# Mutating a minibinder against a CdiI immunity protein

The target is a CdiI immunity protein domain-containing protein from Hyphomicrobiales.

Target sequence: MGCSLSPELSSLIDAHRVAFETFEATHEDDENFLTASRAEDLARYDVALRTCVSDAEFVGKLRYLLEIERSLWGDPEFLTQFGSIAVAVKEYLDQSATPQ

Starting binder: SEELEKELEALDKENIRLVIEMLGTNQRGTKKIENGEDPIKVKKELRKVLDKVLDAFKKISEVEAKIAAAAAQ

All structures here are computed, so every effect on binding is a prediction and not a measurement.

## Along the binder's second helix

What does Lys43→Phe do to the starting binder, our baseline?

Prediction: Computed binding goes down. Lys43 only grazes Pro76 and Leu79 in a target loop, while the new ring rests against that loop's Phe78. Other contacts form too, but the binder's Arg47 loses its salt bridge to the target's Asp75, which may outweigh the gains.

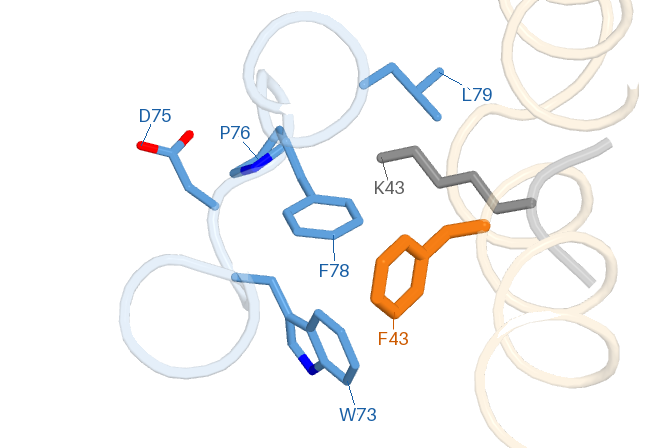
Lys43→Phe near the target's Pro76, Phe78 and Leu79, with the old side chain gray, the new one orange and target residues blue. Only one of the repeated predictions is pictured each time, with dashes for its possible hydrogen bonds; only those that persist from model to model count as bonds in the text.

How does Arg47→Val fare?

Prediction: Affinity is lower in the model. Valine reaches the target's Trp73 and removes a positive charge from beside its Arg70, but gives up the salt bridge to Asp75. That loss, along with loosened contacts on the binder's first helix, probably costs more than relieving the repulsion returns.

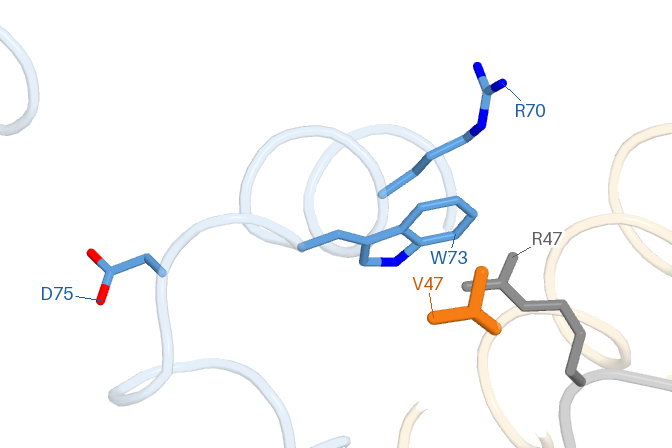
Arg47→Val with the target's Arg70, Trp73 and Asp75.

What about Glu64→Ile, farther along the helix?

Prediction: The mutant is far less likely to bind, by the model, which cannot place it reliably on the target. Glu64 only brushes the target's Arg63, so its contacts don't explain such a large drop.

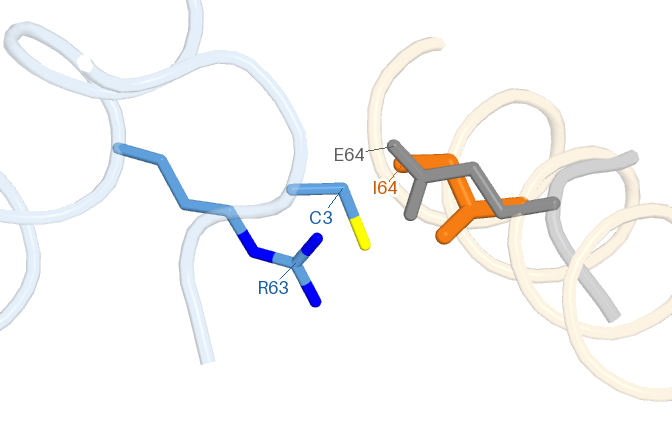
Glu64→Ile laid onto the baseline's pose, near the target's Cys3 and Arg63.

What happens with Leu46→Phe?

Prediction: The effect on computed binding is positive, and this becomes the baseline. Leucine lies against the target's Leu79 and Phe82, whereas phenylalanine meets Pro76, Phe78 and Phe82. A broad aromatic ring plausibly fits this hydrophobic loop better. The binder's Glu64 also forms a salt bridge with the target's Arg63.

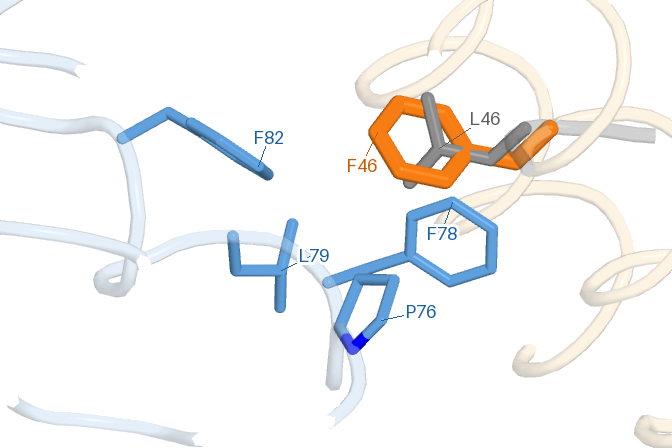
Leu46→Phe among the target's Pro76, Phe78, Leu79 and Phe82.

## Around the target's Phe78 and Phe82

What comes of Asn26→Gly/Phe46→Leu?

Prediction: Computed binding falls steeply, and no dependable complex emerges. In the baseline, Asn26 on the binder's first helix and Phe46 on its second both touch the target's Phe78 and Phe82. Shrinking both may leave those rings without support, though this mutant cannot apportion the loss.

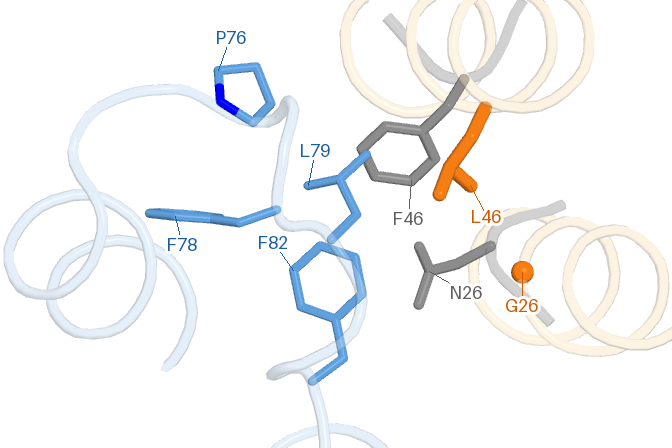
Asn26→Gly/Phe46→Leu with the target's Pro76, Phe78, Leu79 and Phe82.

And Asn26→Gly alone?

Prediction: Modeled affinity is lower, though by less than for the double mutant. With no side chain, glycine loses the target's Phe78 and Phe82 and just skims Leu79. The milder drop suggests that Phe46 helps hold the loop when Asn26 is gone.

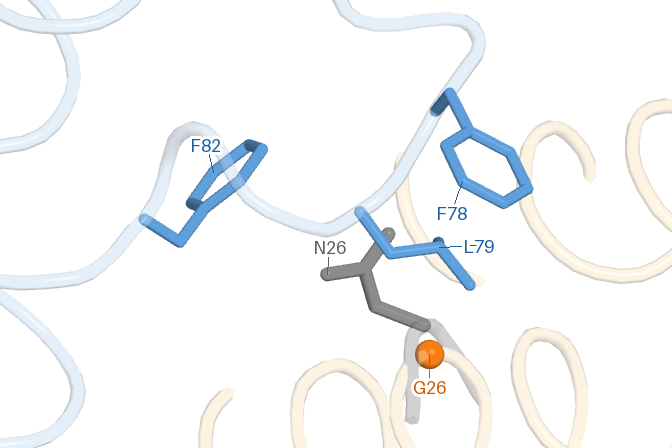
Asn26→Gly beside the target's Phe78, Leu79 and Phe82.

How does Lys43→Phe behave with Phe46 in place?

Prediction: The computed effect is negative again. In this baseline, Lys43 makes a salt bridge with the target's Glu77. Phenylalanine trades it for nonpolar contact with Phe78 and Leu79. On both backgrounds, then, an extra ring beside this acidic loop seems a poor exchange for a positive charge.

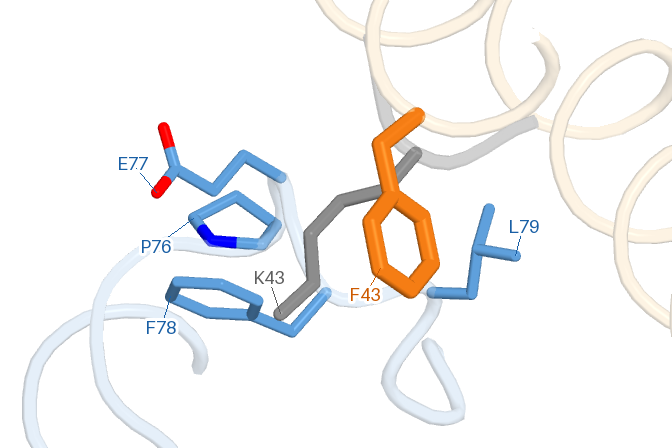
Lys43→Phe with the target's Pro76, Glu77, Phe78 and Leu79.

## The target's helical face and its edges

What does Val19→Asp/Val53→Phe do?

Prediction: By the model, binding becomes much less likely, and the binder's placement is uncertain. Val19 normally sits against the target's Leu62, and Val53 lightly touches its Leu66. Burying a charge among hydrophobic residues is usually costly, and a large ring could crowd the interface, so either mutation may be responsible.

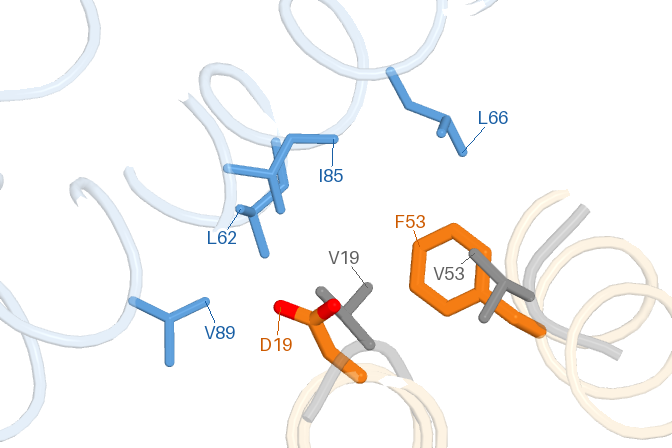
Val19→Asp/Val53→Phe laid onto the baseline's pose, with the target's Leu62, Leu66, Ile85 and Val89.

How about Val19→Met/Phe46→Leu?

Prediction: Computed binding drops. Methionine keeps the target's Leu62 and extends to Ile85, but Leu46 touches Leu79 in place of Pro76, Phe78 and Phe82. Since leucine has already trailed phenylalanine here, that reversal could account for the drop, and methionine's own effect stays unknown.

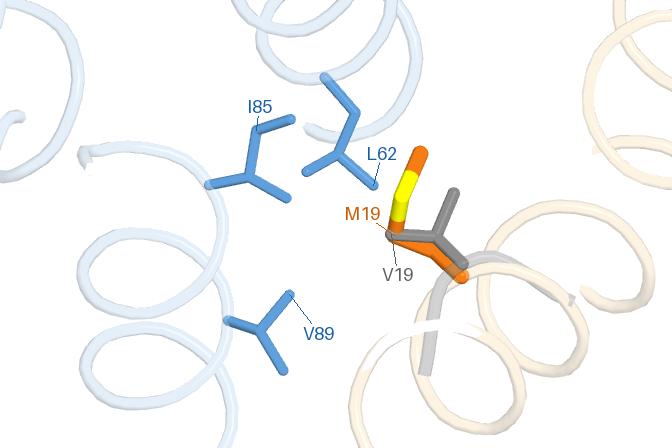
Val19→Met with the target's Leu62, Ile85 and Val89.

Where does Val42→Ala/Glu64→Ala lead?

Prediction: Modeled affinity is much lower. Ala42 still touches the target's Phe78, as valine does. Ala64 loses the salt bridge to the target's Arg63 and only grazes its Met1, while the binder's Leu54 slips off Arg70. The lost charge is a reasonable suspect given the isoleucine mutant, but neither alanine is tested alone.

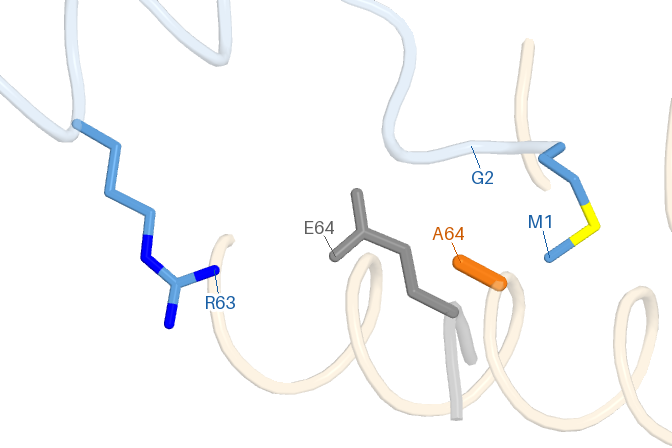
Glu64→Ala near the target's Met1, Gly2 and Arg63.

What is the effect of Asp12→Asn/Phe57→Gln?

Prediction: Computed binding is about unchanged, and the baseline stays. Asn12 keeps the target's Val59 but releases Ala56. Gln57 keeps Arg63 but gives up the ring's contacts with Val59, Leu62 and Leu66. A new hydrogen bond from the binder's Ser61 to the target's Arg63 may compensate, or the two mutations may offset each other.

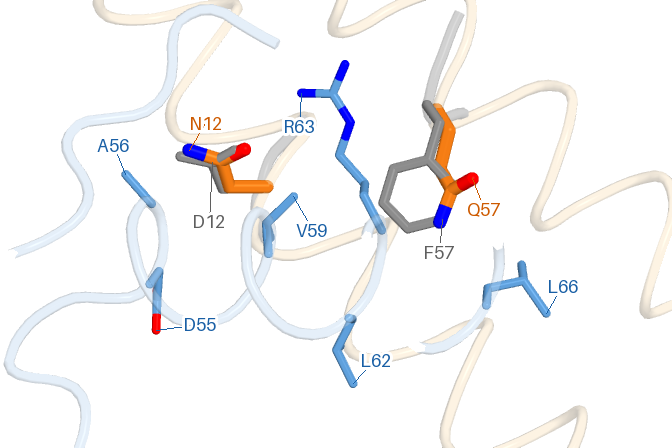
Asp12→Asn/Phe57→Gln with the target's Ala56, Val59, Leu62, Arg63 and Leu66.

## The target's arginines and the neighboring loop

How does Leu54→Val compare?

Prediction: The model makes this mutant less likely to bind. Leucine lies along the target's Arg70, which the shorter valine scarcely reaches. Valine apparently gives up that contact without offering the arginine anything in return.

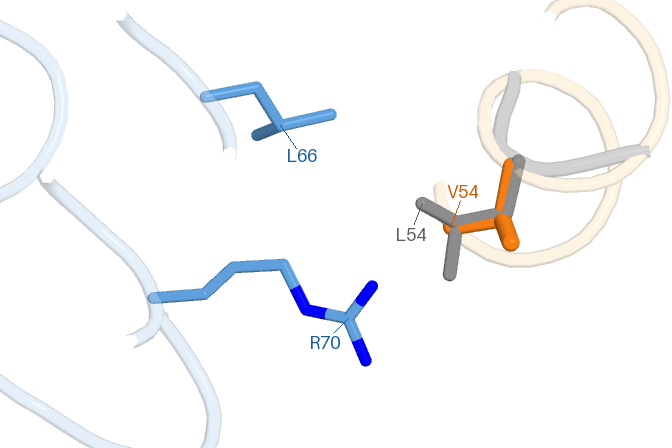
Leu54→Val near the target's Leu66 and Arg70.

What follows from Asn26→Ala?

Prediction: The effect on modeled binding is strongly negative, with no trustworthy bound structure. As with glycine, the side chain that meets the target's Phe78 and Phe82 is cut back, suggesting that asparagine's size or polar amide matters. The contacts don't explain why alanine fares worse than glycine.

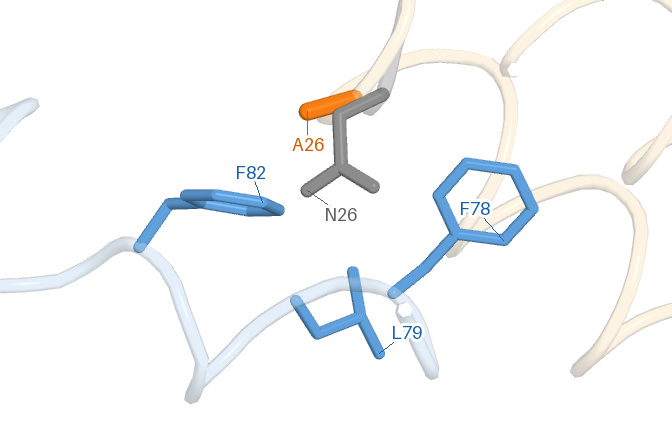
Asn26→Ala laid onto the baseline's pose, beside the target's Phe78, Leu79 and Phe82.

And Phe46→Lys/Glu64→Leu?

Prediction: Computed binding goes down sharply, and the model finds no convincing way to dock the mutant. Lysine replaces the ring nestled among the target's Pro76, Phe78 and Phe82 with a charge, while leucine cannot form a salt bridge to its Arg63. Both look like chemical mismatches, and their shares cannot be separated.

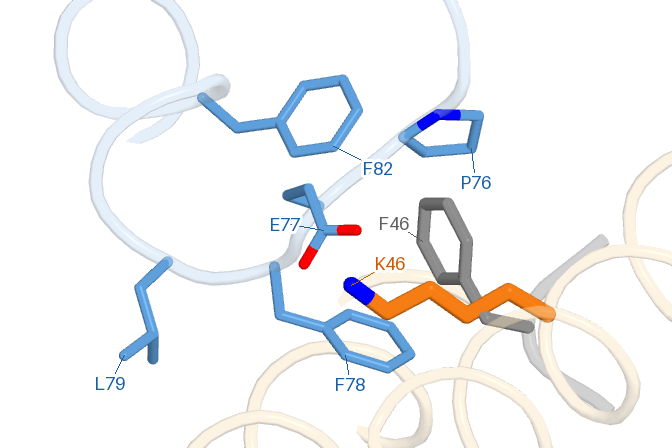
Phe46→Lys laid onto the baseline's pose, with the target's Pro76, Glu77, Phe78 and Phe82.

What does Leu54→Asp bring?

Prediction: Affinity is higher in the model, so Asp54 joins Phe46 in the baseline. Where leucine merely leans on the target's Arg70, aspartate forms a salt bridge with it. Valine is also shorter than leucine and fares worse, so the gain probably comes from charge rather than size.

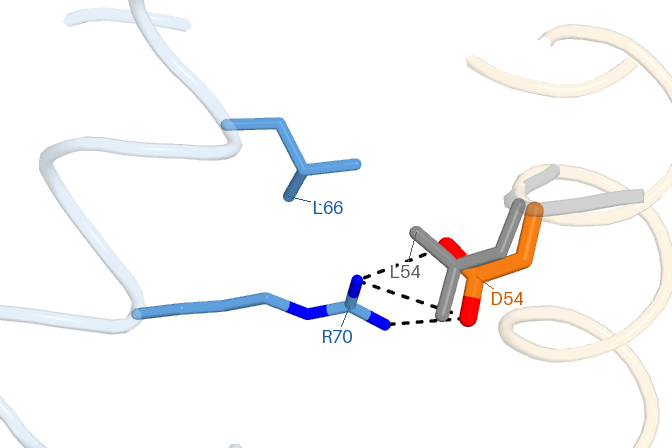
Leu54→Asp near the target's Leu66 and Arg70.

How does Asn15→Gln/Ser61→Asp fare?

Prediction: Computed binding goes up, and both mutations are kept. Gln15 touches the target's Val59, as asparagine does. Ser61 hardly reaches the target's Arg63, whereas Asp61 forms a salt bridge with it, an appealing explanation that this pair cannot prove. The target's loop changes partners too: its Glu77 now pairs with the binder's Arg47 instead of Lys43, and its Asp75 loses the bridge to Arg47.

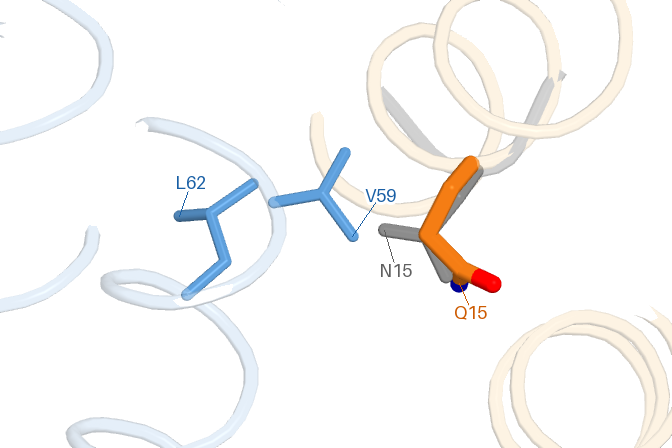
Asn15→Gln near the target's Val59 and Leu62.

## The complete interface

The best design carries Asn15→Gln/Leu46→Phe/Leu54→Asp/Ser61→Asp. Its predicted affinity is much higher than the starting binder's, and its interface is modeled with confidence.

Final binder: SEELEKELEALDKEQIRLVIEMLGTNQRGTKKIENGEDPIKVKKEFRKVLDKVDDAFKKIDEVEAKIAAAAAQ

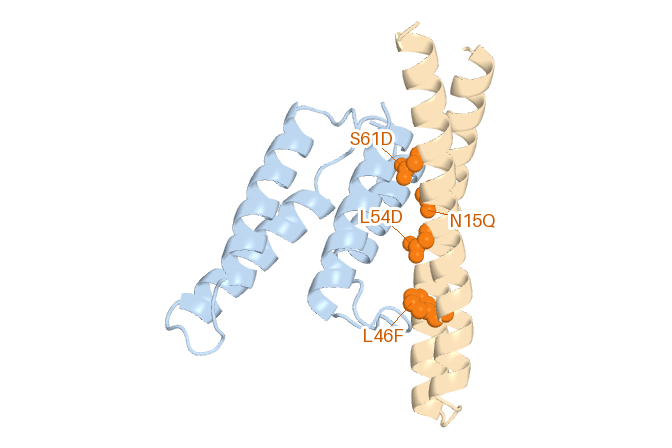
The final complex, with the target pale blue, the binder pale orange and side chains that differ from the start as orange spheres.

## What this target wants

The predictions favor a hydrophobic center bordered by complementary charges. The binder's Ile16, Val19, Ile20, Met22 and Leu23 cover a target surface that includes Phe58, Val59, Leu62, Phe82, Ile85 and Val89. Of these binder positions only Val19 is mutated, and never alone, so the case for keeping them nonpolar rests mainly on the modeled structure.

At the target's loop around Phe82, the model prefers phenylalanine to leucine at binder position 46, and asparagine to glycine or alanine at 26. It also favors keeping the binder's Lys43 and Arg47 positive beside the loop's acidic residues.

Farther along the second helix, the predictions favor acids: the binder's Asp54 opposite the target's Arg70 and, less certainly, Asp61 opposite Arg63. The binder's Glu64 is worth keeping, since every mutant that replaces it has far lower computed binding, although it ends up against the target's Gly2 with no salt bridge. Binder positions 12 and 57 seem more tolerant, at least when changed together.

By the model, the things to avoid are shrinking the binder's side chains that meet the target's Phe82, swapping charged edge residues for hydrophobic ones and, more tentatively, putting charges into the hydrophobic center.